The target is metalloproteinase inhibitor 2 from the killifish Austrofundulus limnaeus, possibly just one domain of it. The binding site spans strand residues S17, H35, A36, I37, Q38, Y40, W64, T65 and Q66, loop residue D63, and helix residues W90 and D91.

Target sequence: MSSLEDLCNSEAVISVSVIGKKEVDNGAMIKYSVHAIQVYKGPVGGIDAVYSPLGCAVDLQADWTQYVITGGLEADGTVHITSCNFIKRWDELSDDELNLLKNYQNSCK

Starting nanobody: QVQLVESGGGLVQAGGSLRLSCAASGSISSIYRNGWYRQAPGKQRELVAAIFNFDNLYYADSVKGRFTLSRDNAKNTVYLQMNSLKPEDTAVYYCNVRARGDYWGQGTQVTVSS

A model of the two together, with the target as the first chain:
Amino acid sequence: MSSLEDLCNSEAVISVSVIGKKEVDNGAMIKYSVHAIQVYKGPVGGIDAVYSPLGCAVDLQADWTQYVITGGLEADGTVHITSCNFIKRWDELSDDELNLLKNYQNSCK
Amino acid sequence: QVQLVESGGGLVQAGGSLRLSCAASGSISSIYRNGWYRQAPGKQRELVAAIFNFDNLYYADSVKGRFTLSRDNAKNTVYLQMNSLKPEDTAVYYCNVRARGDYWGQGTQVTVSS
């Protein structure tokens, strides 16, 4: 993850467990069904899926693996992600990354 | 090495109740998921209920309203209260804890007869 700027500039910063994975929009997109665990920044109405373009280098494990991800928000609150976003398994976060996740909003411009 | 010990399984009539317990034999730091899976004969193991970090609760749709997950912080023990049991709930139930490591119990059999 490049840094504080990426967290500050992302419209969604969330922790989710990934339950399922399905191609949608005639194969243009992958829908990942998720269980939202923590919303650091994101839509008010809750999150049950995130979307990625097919052919993007994003490949989430749909076996309840827990991730921290950043993404963009559509007007309807839909979260979309690409390989340019921060995507990391919860169990692979460093202590510095955990501290940044907890505190970054205090340092956003 | 920390071990998870399940108890409380057994044979029960449909409509009955059981309470499963999962106790850790020592301390596990930085737990981010504590929950129960089940596996019926010939089926894949499925997550039944879990407490994620931030006290975030999950229940599978098949058990919502019937099963309740709770934690006794003083005893490092997680409980699964199973009410209104159905024959479809028959399975081996496994306690699971995720932290730095992935810890599993040996399983406890729950059999619900009609």

Residues are numbered sequentially along each chain, without an antibody numbering scheme. All structures and changes in binding here are computed; none is measured.

## Mutant 1

What happens when the binder changes from L to P at position 57 and Y to F at position 58?

Result: Predicted affinity falls sharply. In the binder's CDR2 loop, L57 only grazes target H35, while Y58 rests against target H35 and W64. The mutant has no reliable pose. Proline may distort the backbone and phenylalanine lacks a hydroxyl, but their effects cannot be separated here.

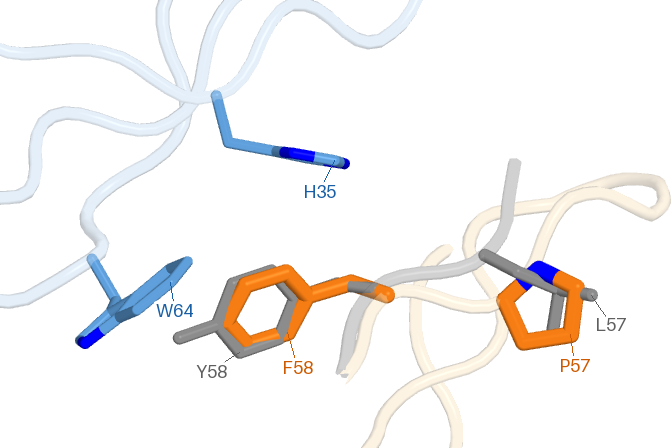
L to P at 57 and Y to F at 58, overlaid on the earlier pose near target H35 and W64, with old side chains gray, new ones orange and target residues blue. The close-ups each come from a single predicted structure, whose polar contacts are dashed; only those that persist from model to model count as bonds in the text.

## Mutant 2

How does F to L at position 54 affect the binder?

Result: The mutant is expected to be a much weaker binder. F54, in CDR2, lies against target Q38 and W90; with leucine, no dependable complex emerges. Leucine is hydrophobic too, so the ring's broad, flat face may be what matters.

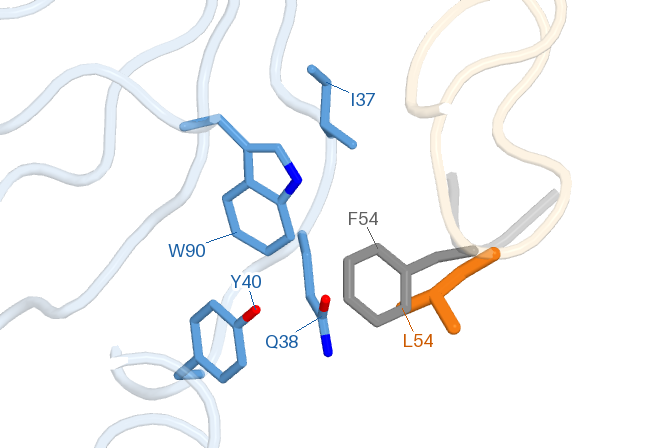
F to L at 54, with target I37, Q38, Y40 and W90.

## Mutant 3

What about F to K at position 54?

Result: Predicted affinity drops steeply, and the binder's placement becomes uncertain. A flexible, charged chain is probably a poor substitute for a ring against target Q38 and W90.

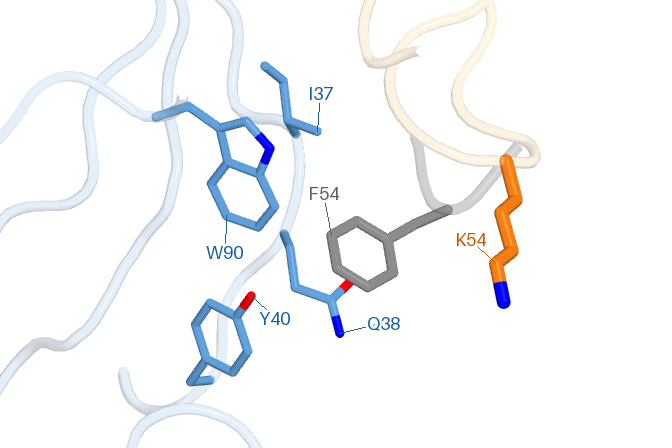
F to K at 54, overlaid on the earlier pose near target Q38 and W90.

## Mutant 4

What follows from F to N at position 52 together with F to Y at position 54?

Result: A far weaker binder is expected. Binder F52, also in CDR2, nestles among target S17, H35, I37 and W64. Both mutations add polarity where nonpolar rings meet the target, and either could account for the lack of a reliable pose.

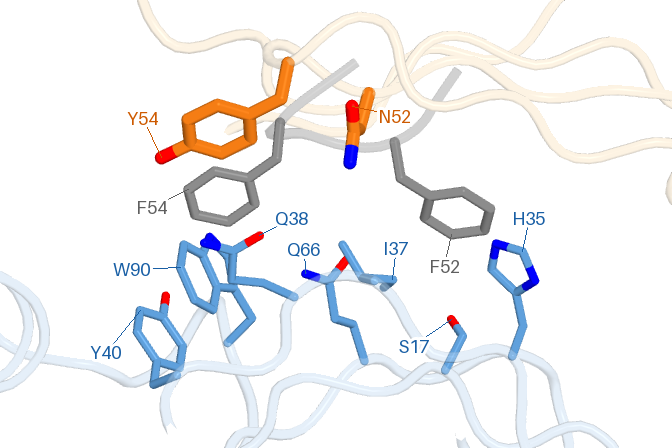
F to N at 52 and F to Y at 54, overlaid on the earlier pose near target H35, I37, Q38 and W90.

## Mutant 5

What does N to D at position 56 do?

Result: Predicted affinity falls a long way. N56, in CDR2, hydrogen-bonds to target H35 and the backbone of A36 and I37, and presses against H35 and I37. The mutant cannot be placed with confidence. Aspartate has a similar shape but is charged and cannot donate hydrogen bonds, which may break this network.

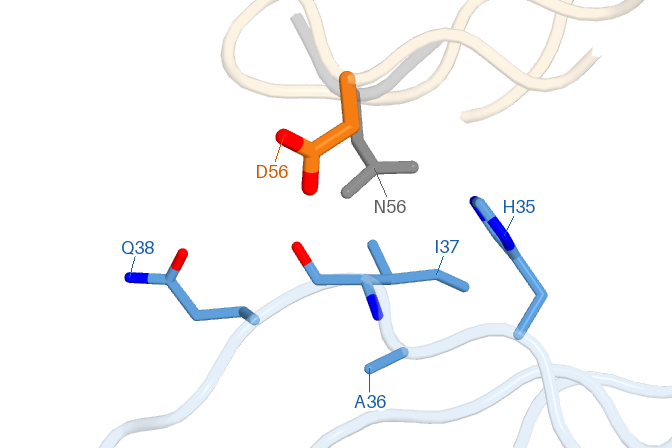
N to D at 56, overlaid on the earlier pose near target H35, A36 and I37.

## Mutant 6

How does the binder respond to N to S at position 53?

Result: It is expected to bind much more weakly. N53, in CDR2, hydrogen-bonds to target Q66 and touches W90. Serine leaves the pose unresolved, perhaps because it is too short to reach both.

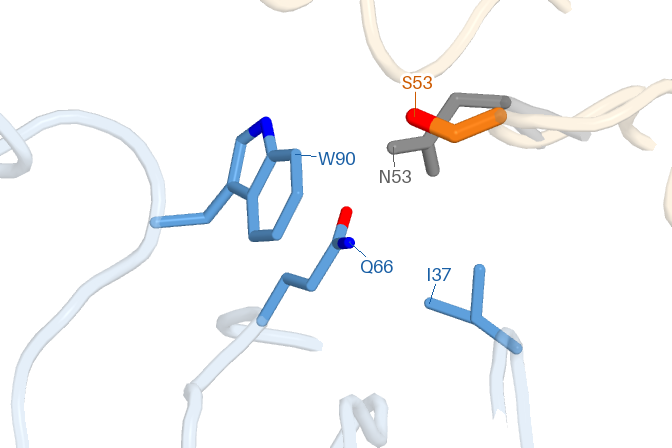
N to S at 53, with target I37, Q66 and W90.

## Mutant 7

What is the effect of Y to W at position 58?

Result: Predicted affinity is about unchanged. Tryptophan covers target H35 and W64 as tyrosine does, suggesting room for a larger ring, although binder R33 loses its hydrogen bond to the W64 backbone. The starting nanobody remains the best design so far.

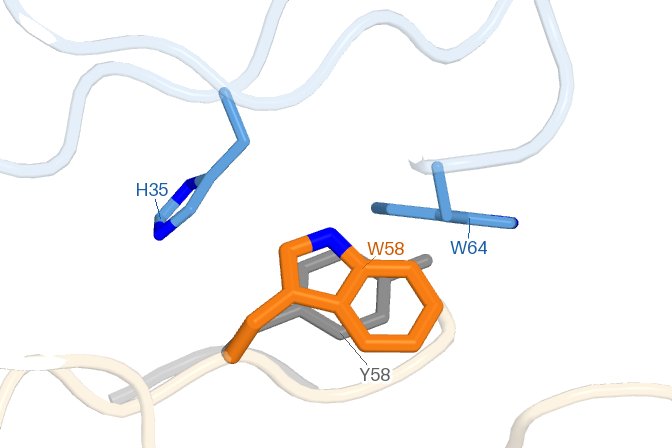
Y to W at 58, with target H35 and W64.

## Mutant 8

What happens with Y to I at position 32?

Result: The mutant is expected to be a stronger binder and becomes the best design so far. In CDR1, isoleucine keeps tyrosine's contacts with target Q66, W90 and D91 but loses the hydrogen bond to D91. Binder R98, in CDR3, now forms a salt bridge with D91, though it also nears the positive target R89. The smaller side chain may make room for that bridge.

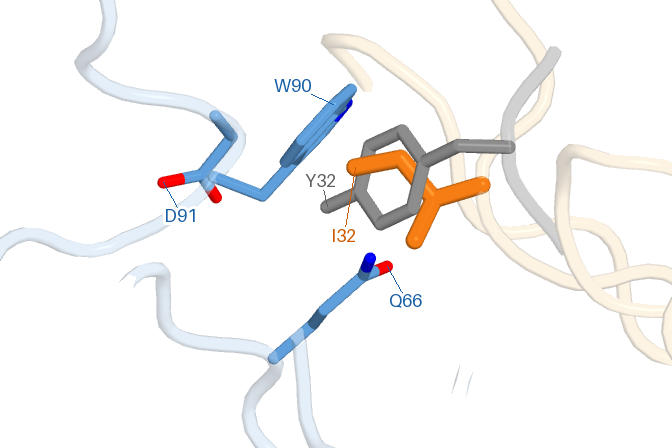
Y to I at 32, with target Q66, W90 and D91.

## Mutant 9

With I32 in the binder, what does D to E at position 102 do?

Result: Predicted affinity rises, and the best design so far now carries I32 and E102. Neither acid at this CDR3 position touches the target consistently, so the contacts do not explain the gain.

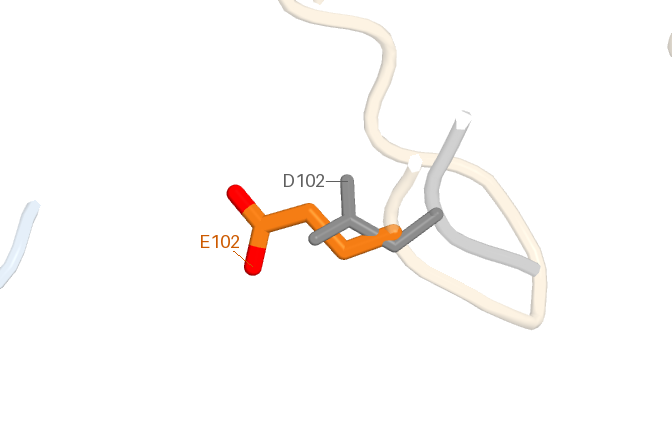
D to E at 102, with no target residue near enough to draw.

## Mutant 10

How does F to Y at position 54 fare as a single mutation?

Result: Predicted affinity plunges. Phenylalanine's fit against target Q38 and W90 gives way to an uncertain pose. Only a hydroxyl is added, so this spot seems to need phenylalanine's particular size and nonpolar ring.

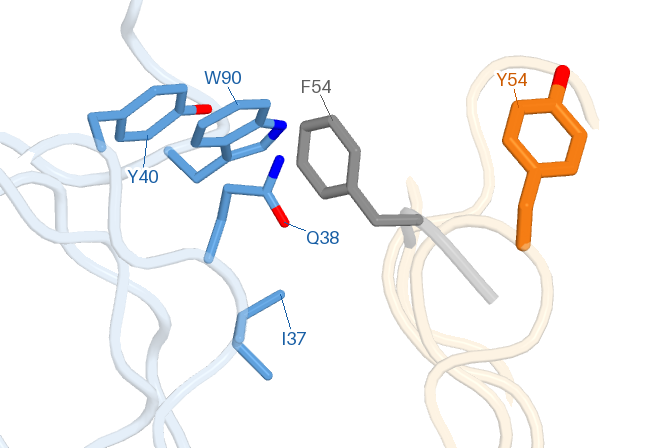
F to Y at 54, overlaid on the earlier pose near target Q38 and W90.

## Mutant 11

What comes of F to L at position 52?

Result: This is expected to be a much weaker binder, and it has no dependable pose. Leucine probably cannot span target S17, H35, I37 and W64 as the aromatic ring does.

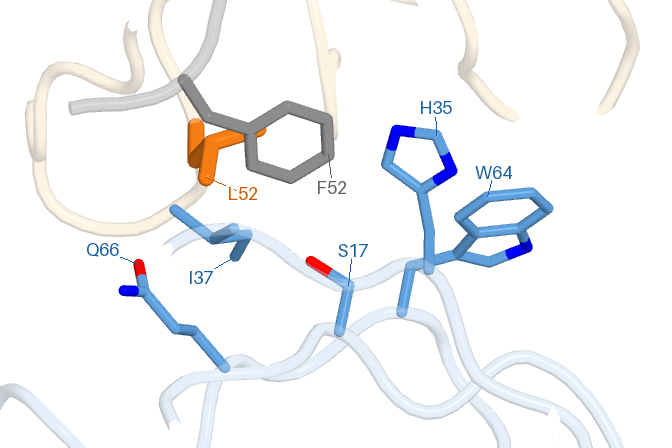
F to L at 52, with target S17, H35, I37 and W64.

## Mutant 12

What if the binder goes from N to G at position 56?

Result: Predicted affinity falls heavily, with no reliable placement. Glycine removes the side chain that lies against target I37, within a hydrogen-bond network involving H35 and the A36 and I37 backbone. Together with the aspartate mutant, this suggests the neutral amide is needed.

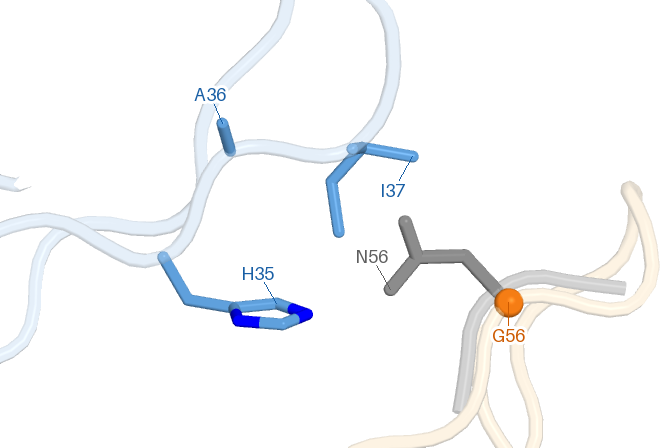
N to G at 56, overlaid on the earlier pose near target H35, A36 and I37.

## Mutant 13

How does F to L at position 54 behave alongside I32 and E102?

Result: Once more, a far weaker binder is expected. The pose is again uncertain, so the mutations elsewhere do not appear to compensate for removing the ring from target Q38 and W90.

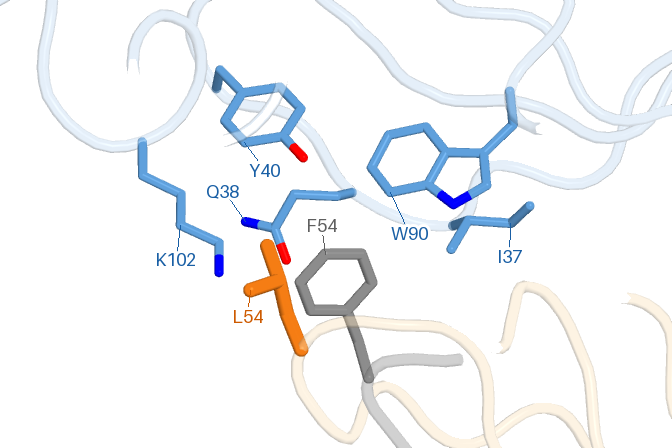
F to L at 54, with target I37, Q38, Y40 and W90.

## Mutant 14

What does Y to F at position 58 do by itself?

Result: Predicted affinity falls. The ring still meets target H35 and W64, so the contacts leave the loss unexplained. Since tryptophan is tolerated, extra bulk or a polar group may help. The pose survives, hinting that proline contributes to mutant 1's larger loss, although the backgrounds differ.

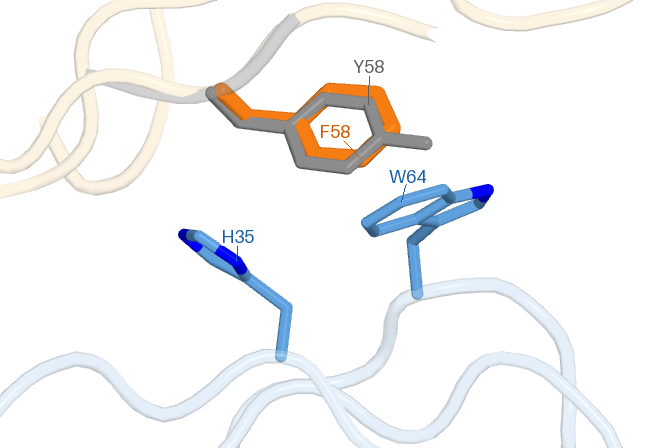
Y to F at 58, with target H35 and W64.

## Mutant 15

What follows from I to H at position 32 with R to M at position 33?

Result: The mutant is expected to be a much stronger binder and is now the best design so far, carrying H32, M33 and E102. Where I32 touches target Q66, W90 and D91, H32 touches only W90. R33 by now only brushes target W64, and M33 has no lasting contact.

Elsewhere, binder N53 regains contact with target W90. Binder R98 moves away from target R89, settles against W64 and hydrogen-bonds to the D63 backbone. This rearrangement may explain the gain, but neither mutation can be credited alone.

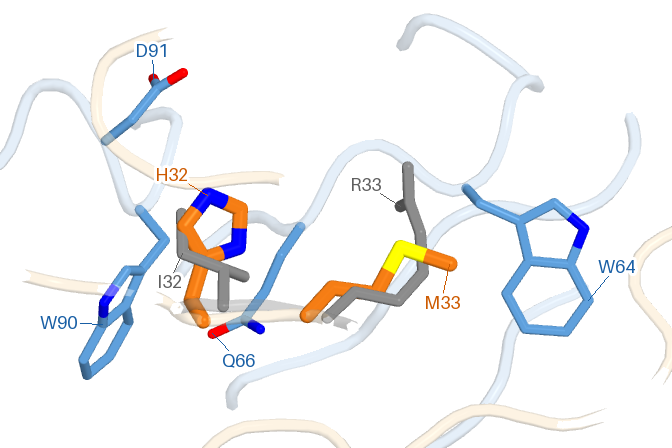
I to H at 32 and R to M at 33, with target W64, Q66, W90 and D91.

## Mutant 16

What is the effect of F to Y at position 52?

Result: Predicted affinity falls. Tyrosine keeps the contacts with target S17, H35 and I37 and adds hydrogen bonds to S17 and the W64 backbone. Binder Y37 gains contact with target W64, and binder N56 and L57 add contacts with H35. However, both residue 52 and binder R98 stop packing against W64, which may cost more than the new contacts repay.

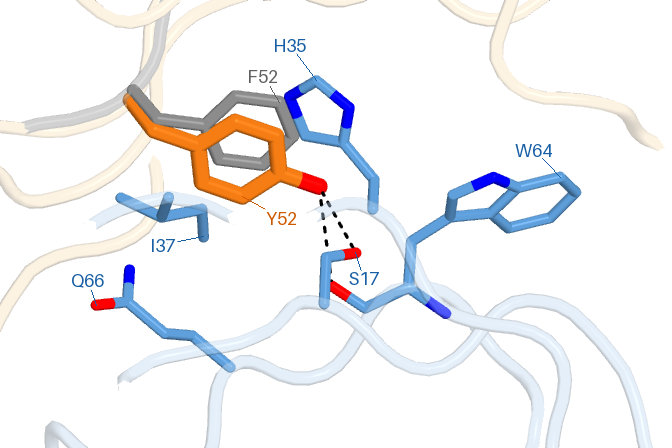
F to Y at 52, with target S17, H35, I37 and W64.

## Mutant 17

What happens with D to G at position 55?

Result: A much weaker binder is expected. Neither residue at this CDR2 position stays in contact with the target. Yet neighboring N56 loses its hydrogen bond to target H35, even as binder M33 and F54 gain contacts with target W64 and I37, respectively. Aspartate may hold the loop in a shape that flexible glycine cannot maintain.

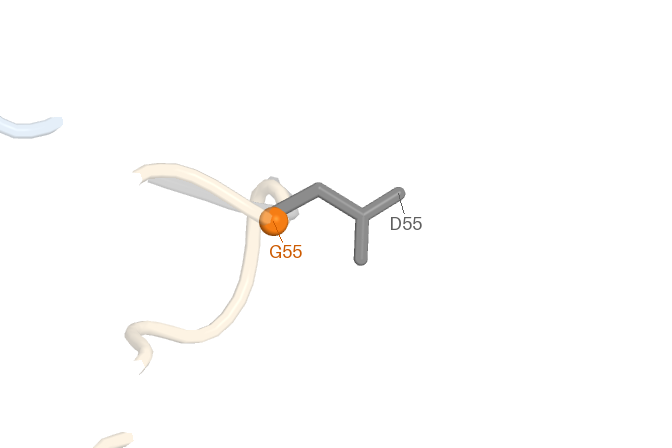
D to G at 55, with no target residue near enough to draw.

## The final design

The best design overall is mutant 15, with Y to H at position 32, R to M at position 33 and D to E at position 102. Its interface is confidently modelled, and it is expected to bind much more strongly than the starting nanobody.

Final sequence: QVQLVESGGGLVQAGGSLRLSCAASGSISSIHMNGWYRQAPGKQRELVAAIFNFDNLYYADSVKGRFTLSRDNAKNTVYLQMNSLKPEDTAVYYCNVRARGEYWGQGTQVTVSS

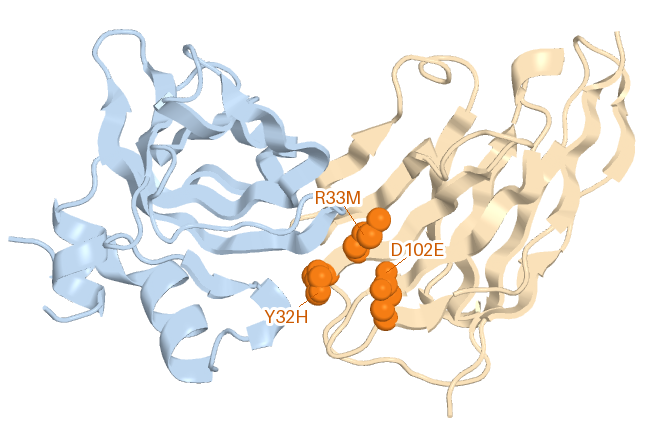
The final complex, with the target pale blue, the binder pale orange and side chains that differ from the start as orange spheres.

## What this target wants

The predictions favor an interface carried by the binder's CDR2. Phenylalanine suits position 52, against target S17, H35, I37 and W64, and position 54, against target Q38 and W90. Asparagine suits position 53, bonding to target Q66, and position 56, bonding to target H35 and the nearby backbone. Position 58 takes tyrosine or tryptophan over target H35 and W64, which framework L47 also touches.

The predicted gains come from outside that loop: H32 beside target W90 paired with M33, an arrangement in which binder R98 reaches target D63 and W64, and E102, for reasons that remain unclear.

The predictions argue against leucine or tyrosine at 52 and 54, lysine at 54, serine at 53, aspartate or glycine at 56, phenylalanine at 58 and probably proline at 57. They also favor keeping D55 over glycine, even though it makes no steady contact with the target.